Biochemist: The target is a DUF4440 domain-containing protein: MQAAVDGEMRLLDPEVRASPDRVLELLDPEFTEIGASGRWWDVESILTVTSGGSISPESPVKVSDMSGAVLAPGIVHLTYFADNQGRRVWRSSLWRSTETGWRLYFHQGTSAG

The starting nanobody, numbered sequentially along its chain, is: QVQLQESGGGLVQAGGSLRLSCTTSGFTINDYILSWFRQAPGEEREFVGAIIASRGTTYYADSVKGRFTISRDNAKNTFYLQMNSLKTEDTAVYYCAAHRVPLFEEGPDDVLAYWGQGTQVTVSS

In silico complex, binder last:
């Protein structure tokens, strides 16, 4: 439980987000995300992305309503509310334990408007 | 202020080689995924390759694998695209880009990359 929560909070930390190595270390090789826009992401599409707007600095995200459940040994489901300067998203993450540590296996965001 | 600027484009015969440079300022390249894209007239922008600057790990599109090599020089805040065995199909405007891992997406207008202005590469037969 705590290792998954700690990993999630690290991936929300602007300093960690500023380092591709630190982010990629926490992703499962089979990681996927469904973003708040409905786009699918995986490790390969992260590298090949062609869409883009202007870059903004990473900023702190306000987290509330964090809830976790151990679904099976080494599998944790997290849900929480994220507010990044008025961009409000309900988030769901599946973390799994591997021989090299806990990895984010799946993430989904749903815009809360 | 972040800036990326490509240089080294030009006219080259098929089978030839060309080296593009992307000079950066306003950020530490080790903190980014550094990439090259290209766009031919009337086509969508196409991924060419990327390097994770801190590790040196590279990734290439199938169409250029084995012919193109990406490298970087941290001391000069510059990264490169070495293009060998060039084909007429490689004719395009080449762009460099720097981006973070796009994780925990918040919407359709989420910010992904800094872009250069582009440099023309023309491969004649």
């Amino acid at each position: 439980m705590q290792a998954a929560v700690d990993g999630e909070m690290r991936l929300l930390d602007p300093e960690v987000r500023a380092s591709p190595d630190r982010v990629l270390e926490l992703l499962d090789p089979e990681f996927t995300e469904i973003g708040a826009s409905g786009r699918w992401w995986d490790v390969e599409s992260i590298l090949t992305v062609t869409s883009g707007g202007s870059i903004s600095p990473e900023s702190p995200v306000k987290v509330s309503d964090m809830s976790g459940a151990v679904l099976a040994p080494g599998i944790v489901h997290l849900t929480y509310f994220a507010d990044n300067q008025g961009r409000r998203v309900w988030r769901s993450s599946l973390w799994r334990s591997t021989e090299t540590g806990w990895r984010l296996y799946f993430h989904q965001g749903t815009s809360a408007g | 202020q972040v800036q990326l600027q490509e240089s080294g484009g030009g006219l080259v015969q098929a089978g030839g080689s060309l080296r593009l440079s992307c000079t950066t300022s306003g950020f530490t390249i080790n903190d980014y995924i550094l990439s090259w894209f290209r766009q031919a007239p009337g086509e969508e922008r196409e991924f060419v390759g990327a390097i994770i600057a801190s590790r040196g790990t590279t990734y290439y599109a199938d169409s250029v694998k084995g012919r193109f090599t990406i490298s970087r020089d941290n001391a000069k805040n510059t990264f490169y695209l070495q293009m060998n065995s060039l084909k007429t199909e490689d004719t395009a405007v080449y762009y460099c880009a720097a981006h973070r891992v796009p994780l925990f997406e918040e919407g359709p207008d989420d910010v992904l990359a800094y872009w250069g202005q582009g440099t023309q590469v023309t491969v004649s037969s």

All structures and outcomes here are computed predictions, untested by experiment.

What does H99Q+P102R, in the binder's CDR3, do?

Structural biologist: Predicted affinity decreases, so the starting design remains our template. Binder P102 rests against target W41 and I46, while H99 only grazes target I46, L47 and V49. A long, charged arginine probably suits that hydrophobic patch poorly, but the variant cannot be placed reliably.

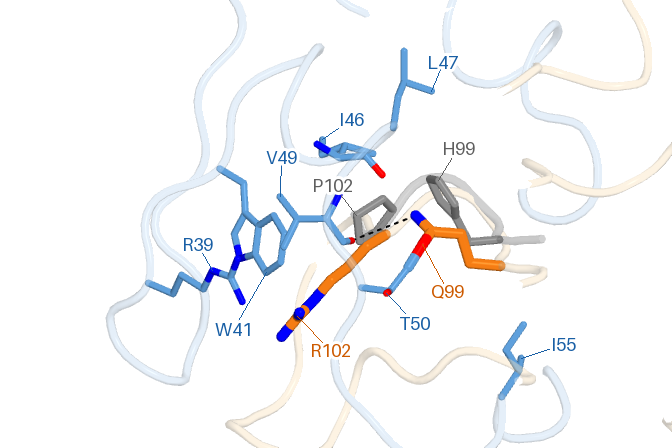
H99Q+P102R near target W41, I46 and L47, with old side chains gray, new ones orange and target residues blue. The close-ups each come from a single predicted structure, whose polar contacts are dashed; the discussion ignores those that don't recur across predictions.

Biochemist: What about V111L+L112V, further along that loop?

Structural biologist: The modelled interaction is essentially unchanged, and the template stays. Binder L111 reaches target V49, G53 and I55, where valine made little contact, while position 112 trades target S51 for I55. These conservative swaps seem merely to redistribute contacts.

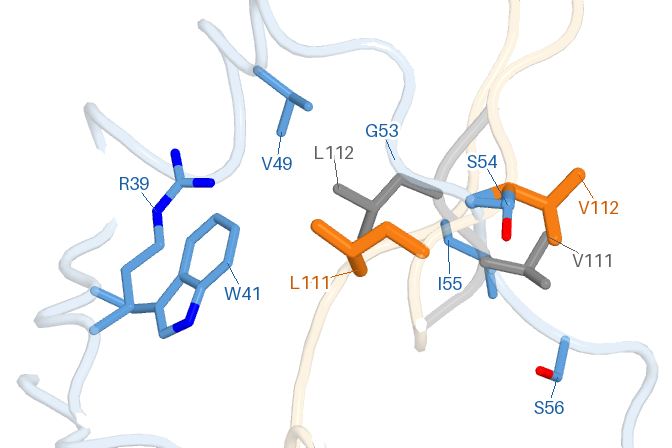
V111L+L112V beside target V49, G53 and I55.

Biochemist: And D31Y in CDR1, as part of D31Y+H99Q+F104Y?

Structural biologist: That is predicted to weaken binding. Binder D31 and H99 hardly meet the target, whereas F104 nestles among target E8, L11, L12, L104 and H107. The variant has no dependable pose, so the contacts cannot identify the cause.

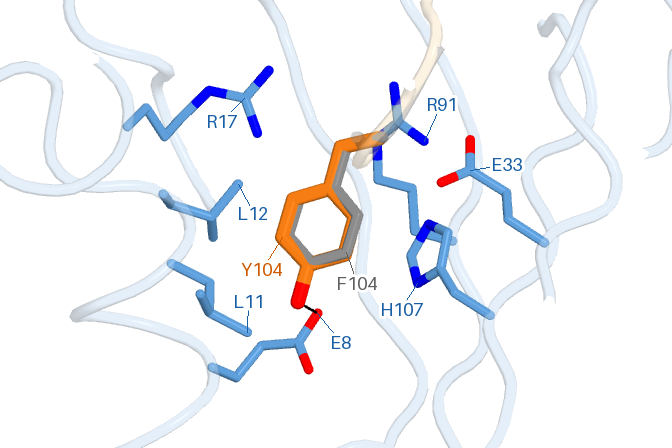
F104Y among target E8, L11, L12 and H107.

Biochemist: How does V101L+F104Y+D109P fare, all in CDR3?

Structural biologist: Predicted affinity increases greatly, and this becomes the template. Binder L101 keeps target V23, L24 and I46, exchanging P20 for L47. Binder Y104 adds a hydrogen bond to target E8. Where D109 had no stable partner, P109 lies against target P14 and P57, and its ring may also stiffen the loop. The pose shifts too, so this round cannot apportion credit.

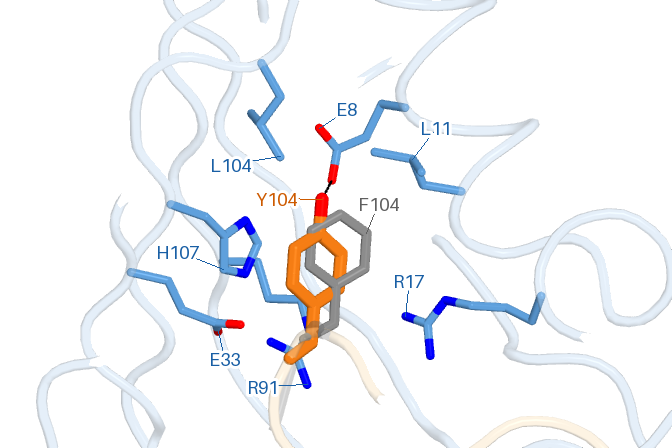
F104Y with target E8, E33, R91 and H107.

Biochemist: What follows from E105W+A113N, in the same loop?

Structural biologist: The modelled interaction gets weaker. Binder E105 hydrogen-bonds to target A36, S37 and W41 and forms a salt bridge with R87. Tryptophan gives up that network to lean on target G52 and G53. Binder N113 also makes less contact with target T50 than alanine does. The lost polar bonds are a likely cost.

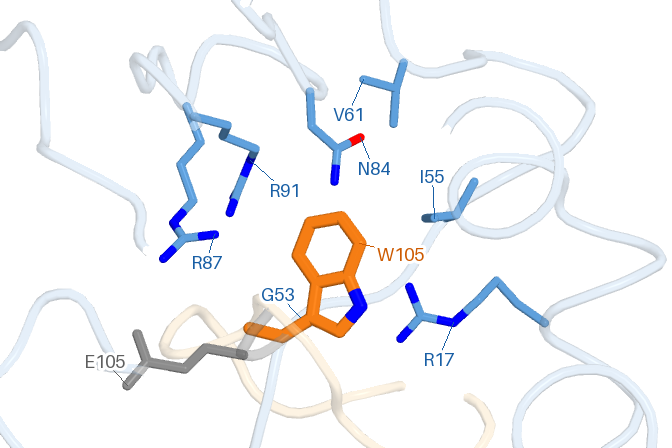
E105W near target G53, N84 and R87.

Biochemist: Staying in CDR3, what of H99F+R100W+P108H?

Structural biologist: It scores far below the template. Binder R100 touches target A18 and P20 and hydrogen-bonds to the A18 backbone, while P108 sits against target R17. Three new aromatic rings may crowd this surface, though no trustworthy placement emerges to show it.

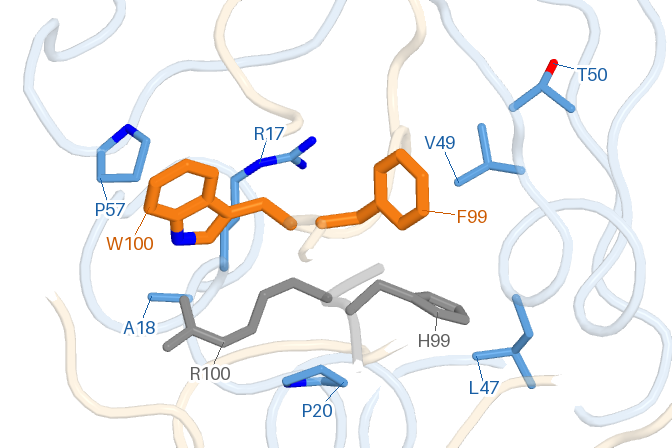
H99F+R100W near target A18, P20 and L47.

Biochemist: And I33F+R55K, in CDR1 and CDR2?

Structural biologist: They are listed together only if we skip a round, and L101Y+Y104T comes first.

Biochemist: Then what does L101Y+Y104T do in CDR3?

Structural biologist: It is expected to hurt. Binder Y101 retains leucine's partners, reaches target L27 and hydrogen-bonds to the backbone of target V43. But T104 loses target E8, L12, R91 and L104, keeping H107 and the backbone bond to E33. Removing the ring from that pocket plausibly outweighs any gain at 101.

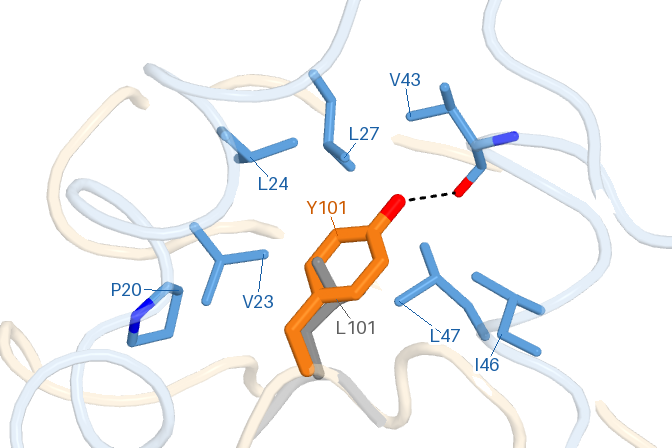
L101Y among target L24, L27, V43 and I46.

Biochemist: Now what about I33F+R55K?

Structural biologist: Predicted affinity decreases sharply, leaving no reliable pose. Binder I33 fits against target P20 and L47, and R55 forms both a salt bridge and a hydrogen bond with target D21. Phenylalanine may be too bulky, and lysine keeps the charge without arginine's hydrogen-bonding geometry. Either could be responsible.

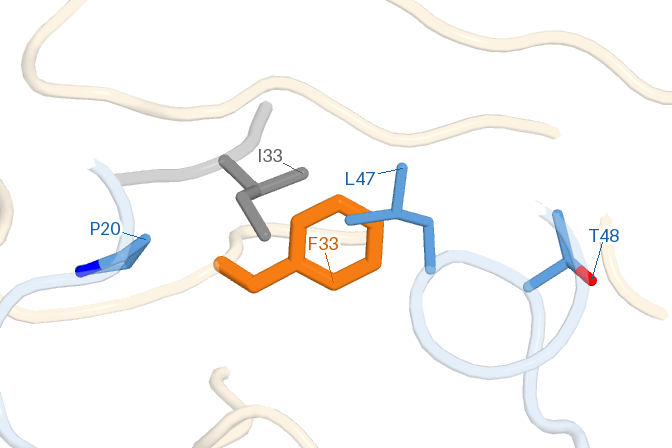
I33F beside target P20, L47 and T48.

Biochemist: What happens with S54W+G107Y?

Structural biologist: The modelled interaction gets much weaker. Binder S54, in CDR2, hydrogen-bonds to target D21, and G107, in CDR3, pairs its backbone with those of target G53 and I55. Such close approaches probably need small residues, although the variant's own contacts are uncertain.

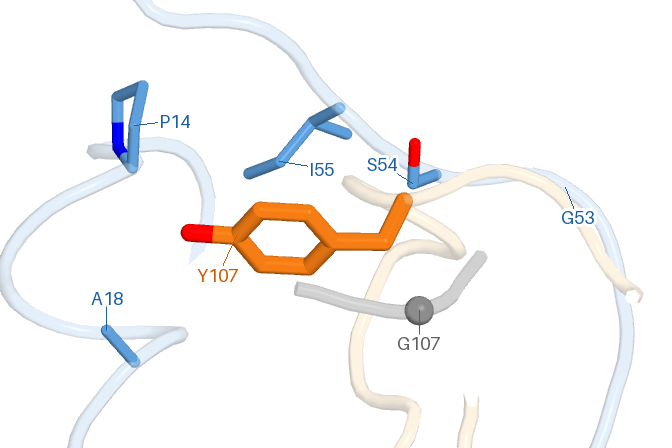
G107Y laid onto the template's pose, near target G53, S54 and I55.

Biochemist: How about Y59W+L103Y, again in CDR2 and CDR3?

Structural biologist: That pair scores below the template. Binder L103 occupies a hydrophobic patch formed by target L11, L27 and F31. Tyrosine sits elsewhere, by target I55, N84 and R91, and neighbouring Y104 loses its backbone bond to target E33. Binder W59 also lacks tyrosine's contact with target V43. The new contacts apparently fail to compensate.

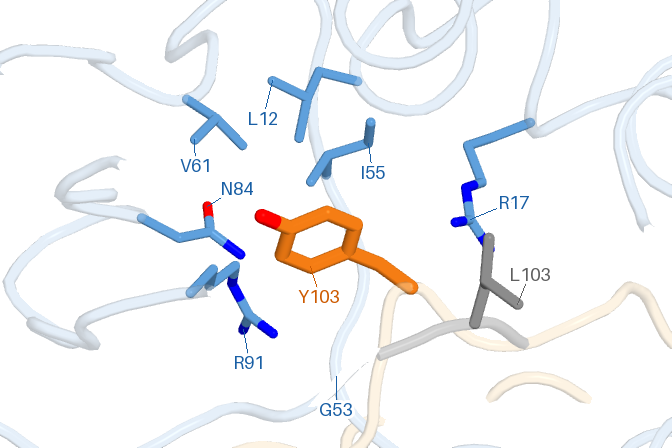
L103Y with target I55, V61, N84 and R91.

Biochemist: What is predicted for Y104F+E105S?

Structural biologist: It is predicted to weaken binding. Without the hydroxyl, binder F104 loses the hydrogen bond to target E8, though it stays in the pocket. Binder S105 only brushes target S51, G52 and G53, and the pose shifts. Short, neutral serine seems unable to replace glutamate's network.

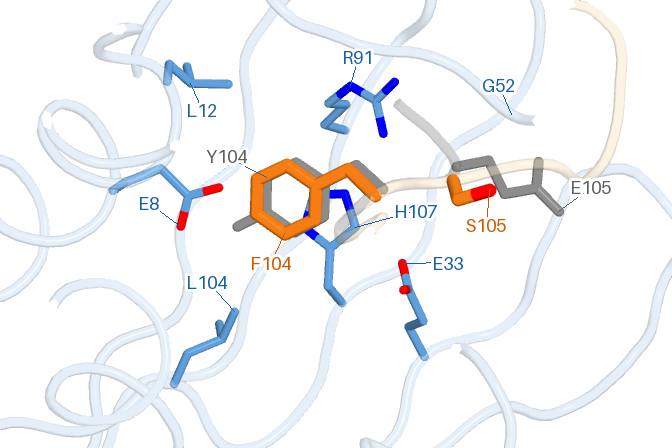
Y104F+E105S near target E8, E33, G52 and H107.

Biochemist: And Y104F+E105D+P109D?

Structural biologist: Here predicted affinity decreases steeply, and the binder finds no convincing position. Aspartate at 105 preserves the charge but may fall short of target S37, W41 and R87. At 109, it removes the proline that meets target P14 and P57. These effects cannot be separated from each other or from Y104F.

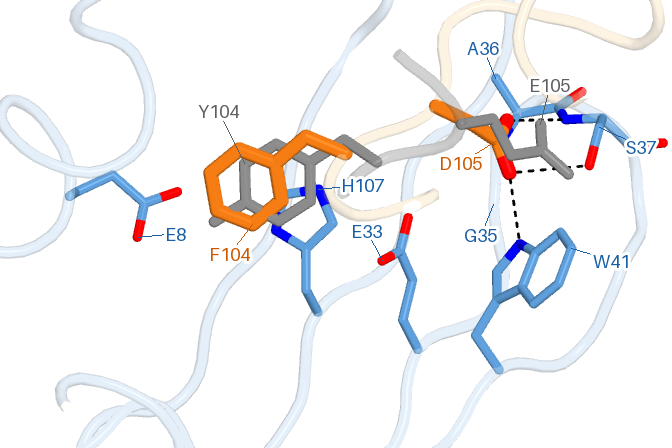
Y104F+E105D near target E8, S37 and W41.

Biochemist: What does L101R+P109L do?

Structural biologist: It is expected to hurt badly. Binder L101 sits among target V23, L24, I46 and L47, an oily setting where burying a charge should be costly. Leucine at 109 stays hydrophobic but lacks proline's backbone constraint. Both explanations are inferences, since the variant's placement is unresolved.

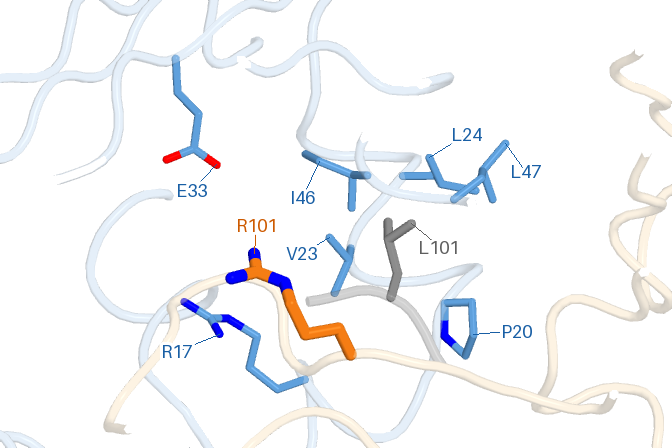
L101R laid onto the template's pose, among target V23, L24, I46 and L47.

Biochemist: Where does S54F+Y59K+L103N land?

Structural biologist: It scores far below the template, without a credible pose. The swaps remove the serine hydroxyl that bonds to target D21, the tyrosine ring lying across target V43, E44 and L47, and the leucine facing target L11, L27 and F31. Polar asparagine looks ill suited to that last patch, but all three may contribute.

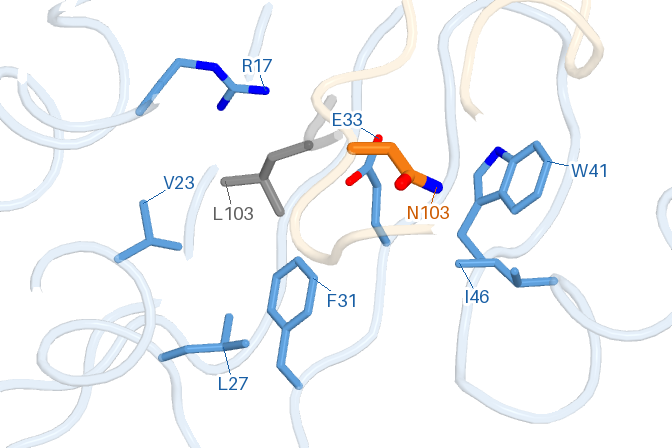
L103N near target R17, L27 and F31.

Biochemist: What about Y104V+P109L?

Structural biologist: The modelled interaction gets far weaker. Valine is probably too small to span target L12, R91, L104 and H107 as tyrosine does, and the binder again loses its proline at 109. The new contacts are too uncertain to say which matters more.

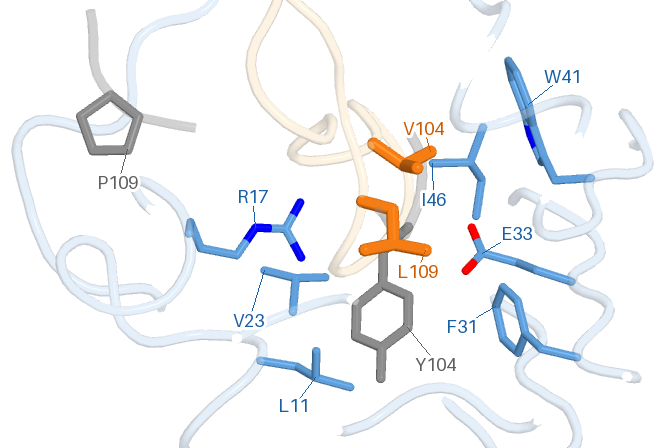
Y104V+P109L with target L11, R17, F31 and E33.

Biochemist: And Y59A+E105L?

Structural biologist: Predicted affinity decreases. Binder A59 retains target E44 but loses V43 and L47. In a shifted pose, binder L105 touches target W41 and V49 and makes backbone bonds to E33 and A36. Its side chain, however, offers neither glutamate's hydrogen bonds nor the salt bridge to target R87. Either loss could matter.

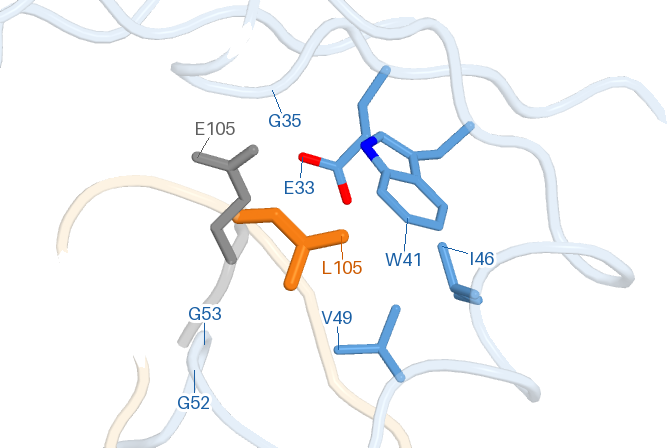
E105L beside target E33, W41 and V49.

Biochemist: How does Y104F+P109D compare?

Structural biologist: It is predicted to weaken binding greatly. Binder F104 still fills its pocket, minus the hydrogen bond to target E8, but D109 finds no lasting partner. The pose shifts, and binder Y59 loses target V43 and E44. This variant is simply the starting design plus V101L, so that swap alone cannot explain the template's advantage.

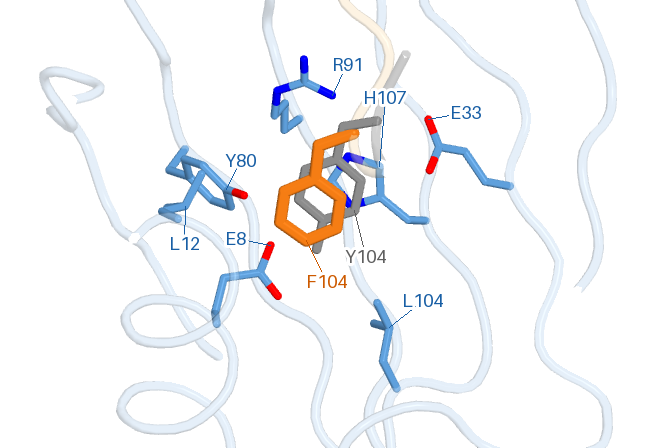
Y104F among target E8, L12, R91 and H107.

Biochemist: What happens with H99Q+Y104F?

Structural biologist: Predicted affinity increases, making this the template. Binder Q99 hydrogen-bonds to the backbone of target L47, which histidine only skimmed. Binder F104 gives up the bond to target E8 but adds contact with L11 and keeps its backbone bond to E33. Binder P109 also reaches target A18, though framework D62 comes close to the like-charged target E44. The Q99 bond may help, but H99Q also appears in two losing rounds, so any benefit may depend on the accompanying swaps.

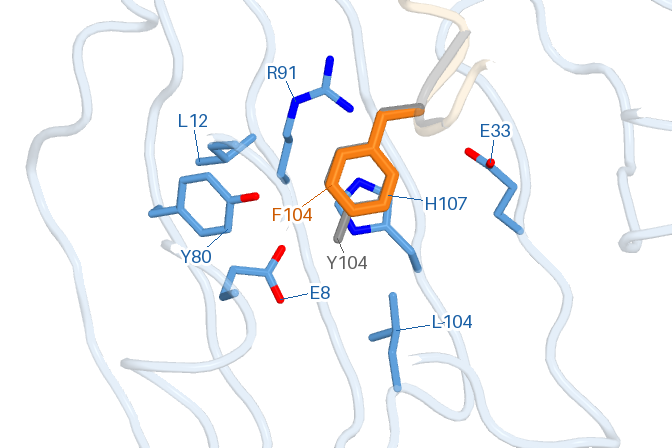
Y104F with target E8, E33, L104 and H107.

Biochemist: Which design comes out best overall?

Structural biologist: That one, which carries H99Q+V101L+D109P and scores far above the start, although its predicted interface is only moderately certain. Its sequence is: QVQLQESGGGLVQAGGSLRLSCTTSGFTINDYILSWFRQAPGEEREFVGAIIASRGTTYYADSVKGRFTISRDNAKNTFYLQMNSLKTEDTAVYYCAAQRLPLFEEGPPDVLAYWGQGTQVTVSS

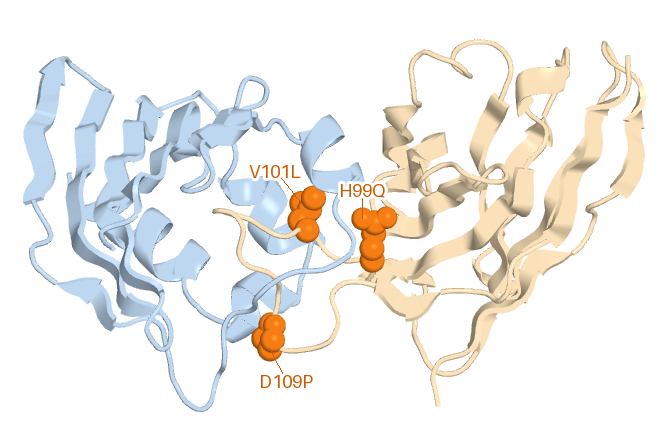
The final complex, with the target pale blue, the binder pale orange and the H99Q+V101L+D109P side chains as orange spheres.

Biochemist: So what does this target want from a binder?

Structural biologist: The predictions favor an interface carried mainly by CDR3. They suggest leucine at binder 101 against target L24, I46 and L47, leucine at 103 against target L11, L27 and F31, and an aromatic ring at 104, either phenylalanine or tyrosine. Glutamate suits 105, reaching target S37, W41 and R87, while binder E106 pairs with target R87 and R91. Glycine at 107 allows backbone pairing, and glutamine at 99 can bond to the target backbone. Proline is favored at 109: every round removing it scores far below the template, though none removes it alone.

Outside that loop, the predictions favor keeping binder I33, F37, F47 and Y59 around target L47 and T48, with S54 and R55 facing target D21. Since the swaps come in combinations, the cautions are inferences: avoid charged or small polar side chains at binder 101 to 103, small ones at 104, replacements for E105 or P109, and bulky rings at 33, 54 and 107.